# Nanobody variants against the Ig-like domain of rig-3

A tyrosine on one strand of the target serves the binder in two ways, offering its ring for packing and its backbone for hydrogen bonding. The target is an Ig-like domain of the neuronal protein rig-3 from Caenorhabditis elegans, and the binder is a 120-residue nanobody. All structures and outcomes here are computational predictions, not measurements.

Target sequence: PEFETEESVQYTVIDNHVRDAIIYCNVTHSFPPVRHYTFYHGDEEIKMSDKFNIFVNVGVSQGAHLKIHNVNENDLGTYKCEANNIKAKSYHTIHLREANAPAEPKVT

Starting nanobody: QLQLQESGPGLVKPSETLSLTCTVSGGSVSDNFSVWSWIRQPPGKGLEWIGHIFGGEFTNYNPSLKNRVTISVDTSKNQFSLKLSSVTAADTAVYYCARFDLGTPDGYSRGQGTLVTVSS

Folding the sequences together gives this model.
């Protein structure tokens, strides 16, 4: 499977333990289609749980995303998405960082 | 430059459905890296996240509200919407729509907010 880049930086808001973070993993090309996606945080494989859910994109685009429930500062750092299409495994590295503070609403 | 504008009725009767629309300009509601959110602030309280929609189809809702919340996208009007069913006085708040671009550190934008009062 192919990714547009080897690495990306993605951002999340950390907000009073009620907000989920999203890490997305978009595959630009895969033939055969991707069979399985695996996410890692650092060196540790992420399993589905109350904290983590993995969703495979449906429809026209290939990819997956990881939902991180009640995101906090310990969830920041390096993630890896593995896309396996039976012929090969390919990896995309995601650096999850905290976004800057929200901008104040503009008065027009 | 992205702008977000909330619109909808400012007064809603108890037990009815609160319905708000956010009109997006300077950007596209169809953007694949944007998380489109609704947030509220009850009088004298802090901000509370209501939920969001990502990728035009993946919704996530605050567990305290999840049975009453629906968020949807209308790409033809470049809008996304909130429906909150079965409202009570506790749902009186200033409601904000917001966008977060997952790809940039400064990608968070919030509208000016609109007061919704739940009253007989």
């Amino acid at each position: 499977p192919e990714f547009e880049t080897e690495e990306s930086v993605q951002y999340t808001v950390i907000d009073n333990h009620v907000r989920d973070a999203i890490i997305y993993c978009n595959v630009t090309h895969s033939f055969p289609p991707v069979r399985h996606y695996t996410f890692y945080h650092g060196d540790e494989e992420i399993k589905m749980s109350d904290k983590f859910n993995i969703f495979v994109n449906v429809g026209v685009s290939q990819g997956a995303h990881l939902k991180i429930h009640n995101v906090n500062e310990n969830d920041l750092g390096t993630y890896k998405c593995e896309a396996n299409n039976i012929k090969a495994k390919s990896y995309h590295t995601i650096h999850l960082r905290e976004a800057n503070a929200p901008a104040e609403p503009k008065v027009t | 430059q992205l702008q977000l504008q909330e619109s909808g009725p400012g007064l809603v009767k108890p037990s009815e459905t609160l319905s708000l629309t956010c009109t997006v300009s300077g950007g596209s509601v169809s953007d694949n890296f944007s998380v489109w959110s609704w947030i509220r602030q009850p009088p004298g309280k802090g901000l509370e996240w209501i939920g969001h929609i990502f990728g035009g189809e993946f919704t996530n809702y605050n567990p305290s509200l999840k049975n009453r919340v629906t968020i949807s996208v209308d790409t033809s009007k470049n809008q996304f919407s909130l429906k909150l069913s079965s409202v009570t006085a506790a749902d009186t708040a200033v409601y904000y729509c917001a966008r977060f671009d997952l790809g940039t550190p400064d990608g968070y934008s919030r509208g000016q907010g609109t007061l919704v009062t739940v009253s007989s």

Numbering runs sequentially along each chain and follows no antibody scheme. Each round mutates the parent sequence, the best design up to that point.

## CDR3 and the surface around target Tyr11 and Asn100

Round 1 tests Y108L, replacing a CDR3 tyrosine that rests on target Pro102. The result is a loss of predicted affinity. The variant cannot be placed reliably, but a flat ring plausibly covers a proline better than a branched leucine does.

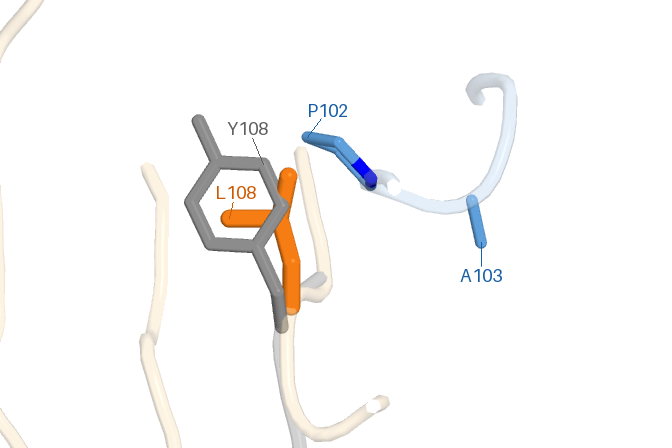
Y108L is overlaid on the parent pose, with the old side chain gray, the new one orange, and target Pro102 and Ala103 blue. Only one of the repeated predictions is pictured each time, with dashes for its possible hydrogen bonds; some don't hold up in repeat predictions, and the text doesn't count them.

In round 2, L102D changes a CDR3 leucine that contacts target Ile22 and Tyr24 and shares a backbone hydrogen bond with Tyr11. The variant is predicted to underperform the parent sequence. Its pose is uncertain, though a charge probably suits these largely nonpolar neighbours poorly.

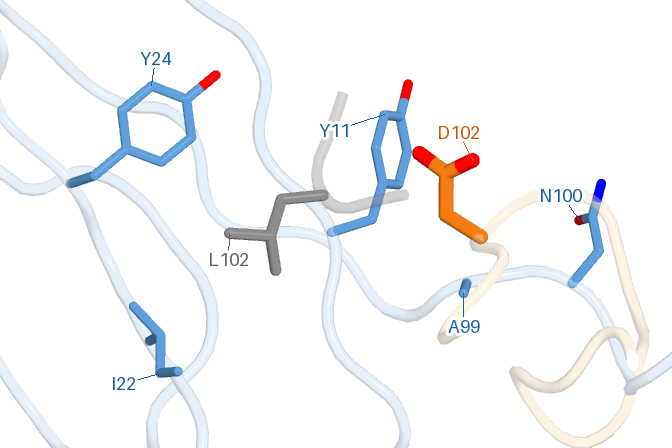
L102D is overlaid on the parent pose near target Tyr11, Ile22 and Tyr24.

Round 3 introduces P105Y. Binder Pro105 lies against target Tyr11 and hydrogen bonds through its backbone to target Asn100. Predicted affinity goes down. No dependable pose emerges; tyrosine may be too bulky, or the loop may need proline's rigidity.

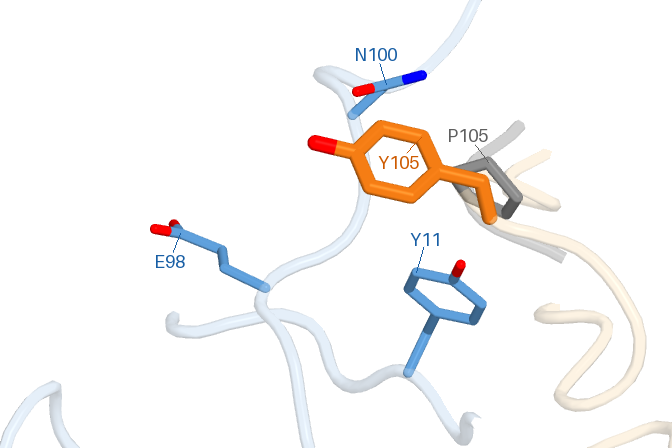
P105Y is overlaid on the parent pose near target Tyr11, Glu98 and Asn100.

Round 4, F100S, replaces a CDR3 phenylalanine that touches target Tyr11, Thr12, Val13 and Ala99. With serine, modelled binding comes out weaker than for the parent sequence. The new contacts are unresolved, but a small polar group is unlikely to fill the ring's space.

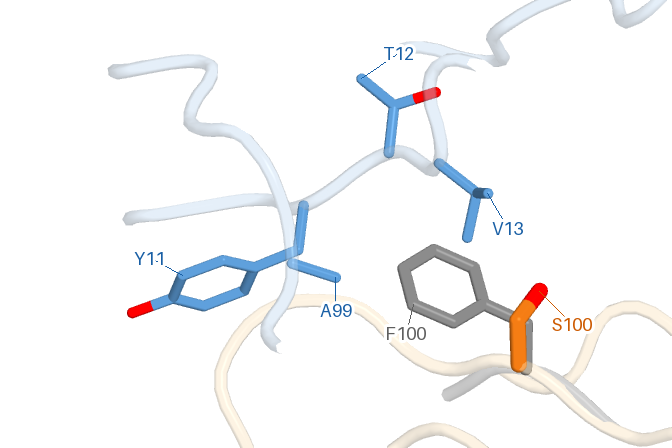
F100S is overlaid on the parent pose among target Tyr11, Thr12, Val13 and Ala99.

Round 5 applies P105I to the binder proline beside target Tyr11 and Asn100. This variant's predicted binding falls short of the parent's. Its placement is unclear, although the result suggests that hydrophobicity alone cannot replace proline.

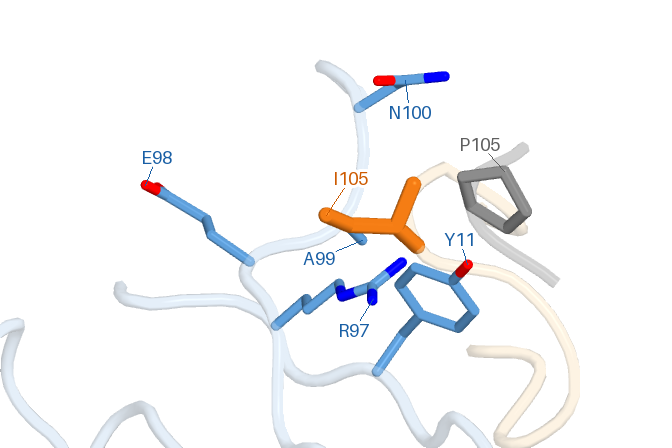
P105I is overlaid on the parent pose near target Tyr11, Ala99 and Asn100.

In round 6, D106L replaces a CDR3 aspartate that touches target Asn100 and hydrogen bonds to it. The mutation brings a predicted affinity loss. The geometry is uncertain, but leucine's side chain cannot accept a hydrogen bond, which is a likely cause.

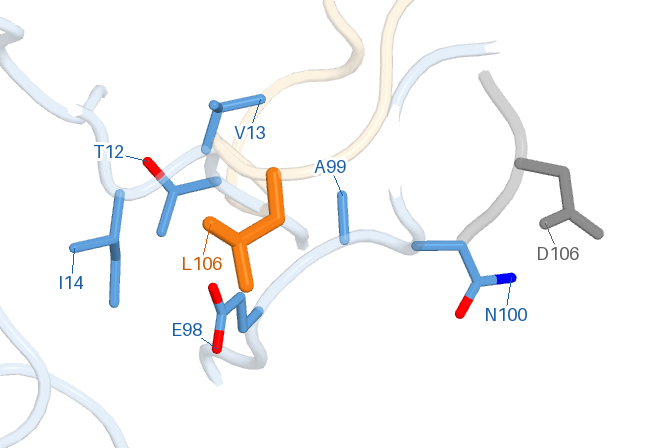
D106L is overlaid on the parent pose near target Val13, Ala99 and Asn100.

Round 7, Y108D, puts an acid in place of the binder ring on target Pro102. In the predictions it ranks below the parent sequence. With no trustworthy pose, lost nonpolar contact is only a possible explanation.

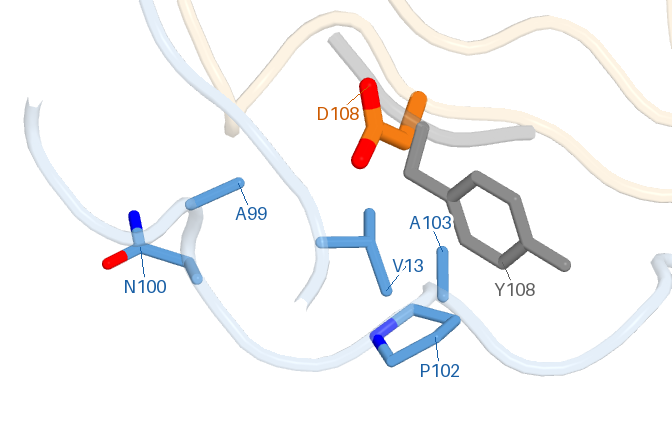
Y108D is overlaid on the parent pose near target Asn100, Pro102 and Ala103.

Round 8 tests P105Q, exchanging the proline at target Tyr11 and Asn100 for a flexible, polar residue. Computed affinity drops. The pose is again unsettled, but losses with aromatic, aliphatic and polar replacements suggest that proline's shape matters. The starting nanobody remains the parent sequence.

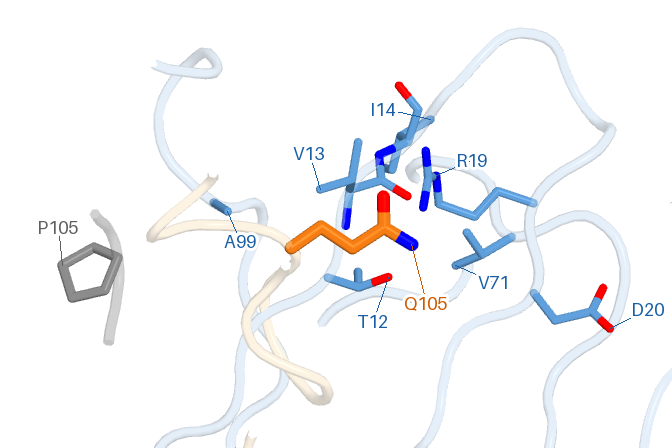
P105Q is overlaid on the parent pose, with target Thr12, Val13, Ile14 and Ala99 among the residues drawn.

## CDR1, CDR2 and the strand carrying target Ile22 and Tyr24

Round 9 introduces N32I at a CDR1 asparagine that has no consistent target contact. With this mutation, predicted binding comes out far stronger than for the parent sequence. Binder Ile32 packs against target Tyr24 and hydrogen bonds to it through its own backbone.

The pose also shifts. Binder Ser37 gains a hydrogen bond to target Glu104, and framework residues Ile39 and Trp49 meet target Pro105, while binder Leu102 leaves target Tyr24. The gain probably reflects both nonpolar cover for the tyrosine and these more distant contacts. N32I is carried forward.

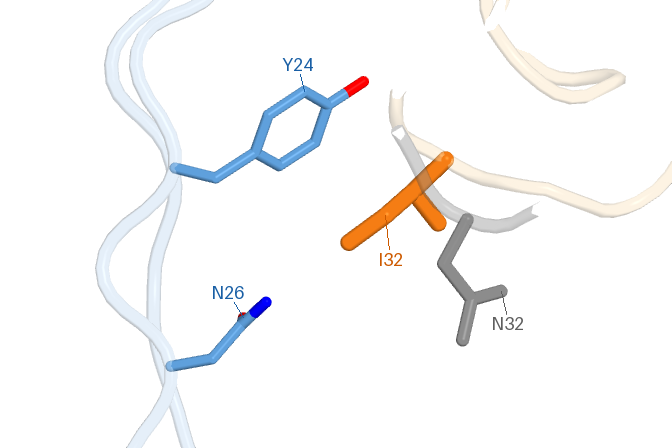
N32I is shown with target Tyr24 and Asn26.

In round 10, F54R changes a CDR2 phenylalanine that sits against target Ile22. The variant's modelled binding falls far below that of the new parent. No reliable pose is obtained, but a charged arginine is presumably a poor partner for isoleucine.

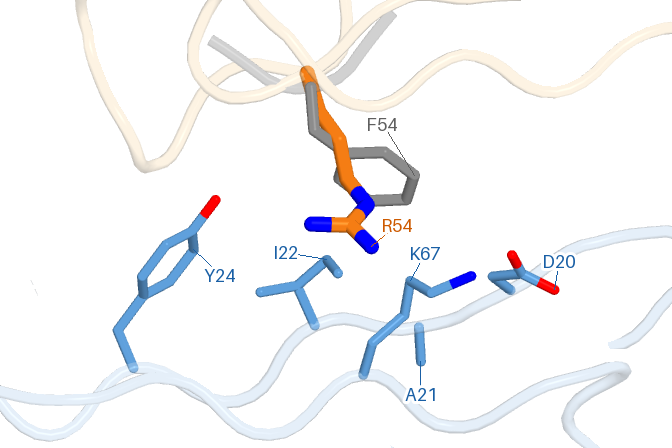
F54R is overlaid on the parent pose near target Asp20, Ile22, Tyr24 and Lys67.

## CDR3 along target Tyr11 and the Asn100 loop

Round 11 repeats P105I in the N32I background, where the proline contacts target Tyr11 and Asn100 and pairs with the latter's backbone. The predicted affinity loss is large. The variant's contacts cannot be assigned, yet the preference for proline appears to survive the shift in pose.

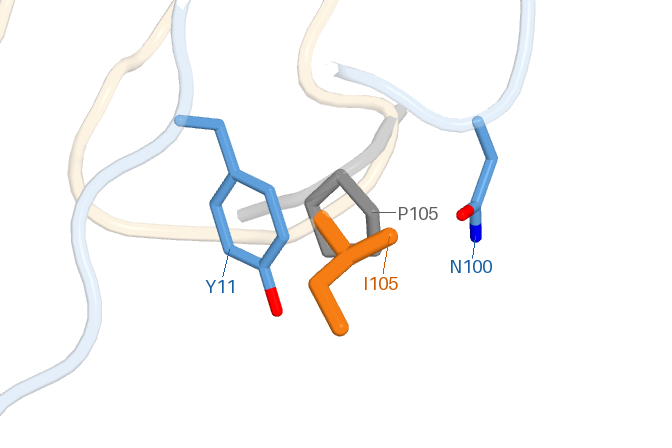
P105I is overlaid on the parent pose beside target Tyr11 and Asn100.

Round 12 tests Y108V, with binder Tyr108 now resting on target Ala103. The variant is predicted to underperform the parent sequence by a wide margin. Its pose is doubtful; like leucine and aspartate, valine may lack the reach and broad face needed at this loop.

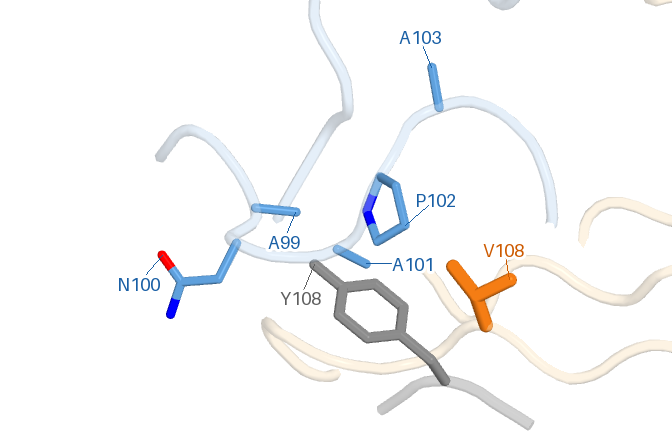
Y108V is shown with target residues Ala99 through Ala103.

Round 13, G103R, adds a long side chain at a CDR3 glycine that only grazes target Val9 and Tyr11. Predicted affinity goes up. The arginine also just brushes those residues, so its own contacts do not explain the gain. Elsewhere, binder Phe54 gains contact with target Asp20, and binder Leu102 replaces Phe33 against target Gln10, suggesting an indirect adjustment. G103R joins N32I in the parent sequence.

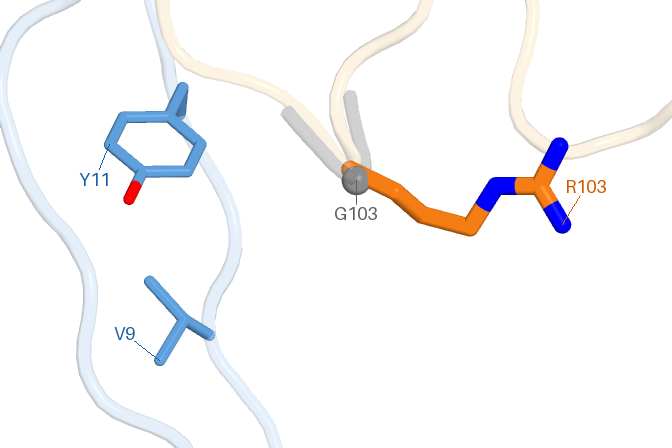
G103R is shown with target Val9 and Tyr11.

In round 14, T104S trims a CDR3 threonine that makes only glancing contact with target Tyr11. With serine, modelled binding comes out about equal to the parent's. The contact stays marginal, so the missing methyl group probably contributes little. The parent keeps Thr104.

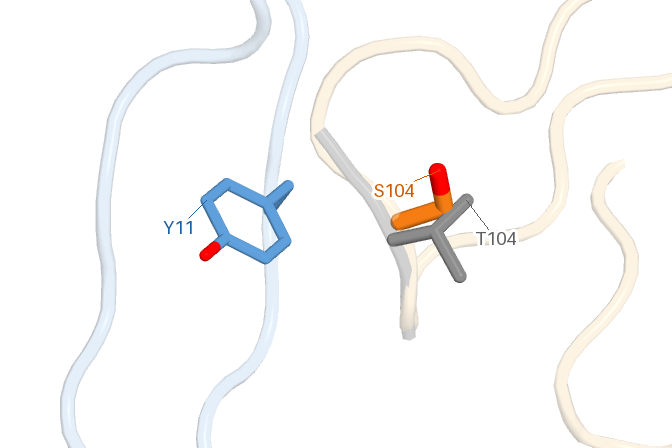
T104S is shown with target Tyr11.

## CDR2 and the loop at target Asp20

Round 15 tests N60D. Binder Asn60 lies against target Arg19 and Asp20, hydrogen bonding to both the backbone and the side chain of the latter. The variant's predicted binding is weaker than the parent's. Asp60 keeps the packing and the bond to the backbone, but the side-chain bond gives way to a close approach of negative charges. Repulsion is the likely cost, and Asn60 stays.

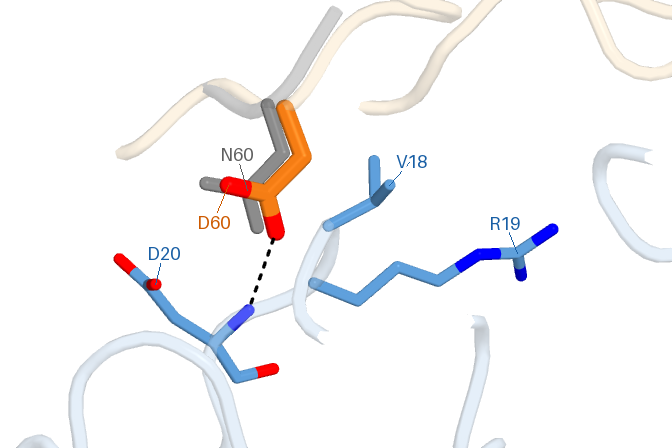
N60D is shown with target Val18, Arg19 and Asp20.

## CDR3 between target Gln10 and Tyr24

Round 16, L102Y, enlarges the binder leucine that touches target Gln10 and pairs with the backbone of Tyr11. The result is a large loss of predicted affinity. Tyrosine retains those interactions and reaches target Tyr24, but the pose shifts and binder Ile32 and Phe33 lose their hold on that residue. Binder Phe54 gains contact with target Tyr24 and His65, and binder Tyr108 with target Pro102. These additions apparently fail to make up for displacing CDR1, and Leu102 stays.

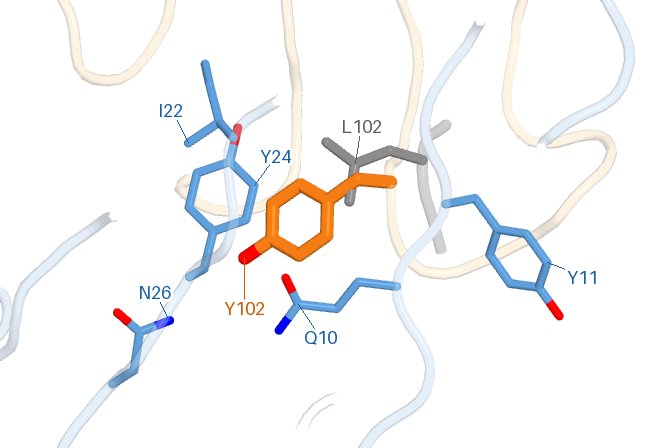
L102Y is shown with target Gln10, Tyr11, Ile22, Tyr24 and Asn26.

## The interface as a whole

The best design of the series carries N32I and G103R. It ranks far above the start in predicted binding, and its interface is modelled with confidence.

Its sequence: QLQLQESGPGLVKPSETLSLTCTVSGGSVSDIFSVWSWIRQPPGKGLEWIGHIFGGEFTNYNPSLKNRVTISVDTSKNQFSLKLSSVTAADTAVYYCARFDLRTPDGYSRGQGTLVTVSS

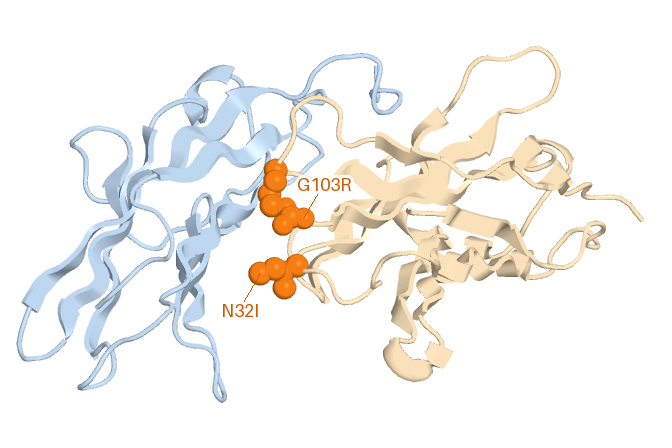
The whole complex shows the target in pale blue and the binder in pale orange, with the N32I and G103R side chains as orange spheres.

The predictions favor nonpolar cover for the target's strands: binder Ile32 and Phe33 on target Tyr24, binder Phe54 on target Ile22, and binder Phe100 and Pro105 on target Tyr11. In CDR3 they also prefer leucine at 102, whose backbone pairs with target Tyr11, and tyrosine at 108, against target Ala103 and Glu104. Binder Trp49 spans target Val18, Arg19, Pro105 and Val107, although no mutation tests its importance.

At the target's loops, the favored polar pairings are binder Asn60 with target Asp20 and binder Asp106 with target Asn100. Arginine is preferred to glycine at binder position 103, for reasons that remain unclear, and position 104 accepts threonine or serine.

The predictions disfavor arginine at binder position 54, an acid at 60 or 102, leucine at 106, smaller residues at 100 or 108, and every tested replacement for the proline at 105. They also argue against added bulk at 102 if it costs CDR1 its contact with target Tyr24.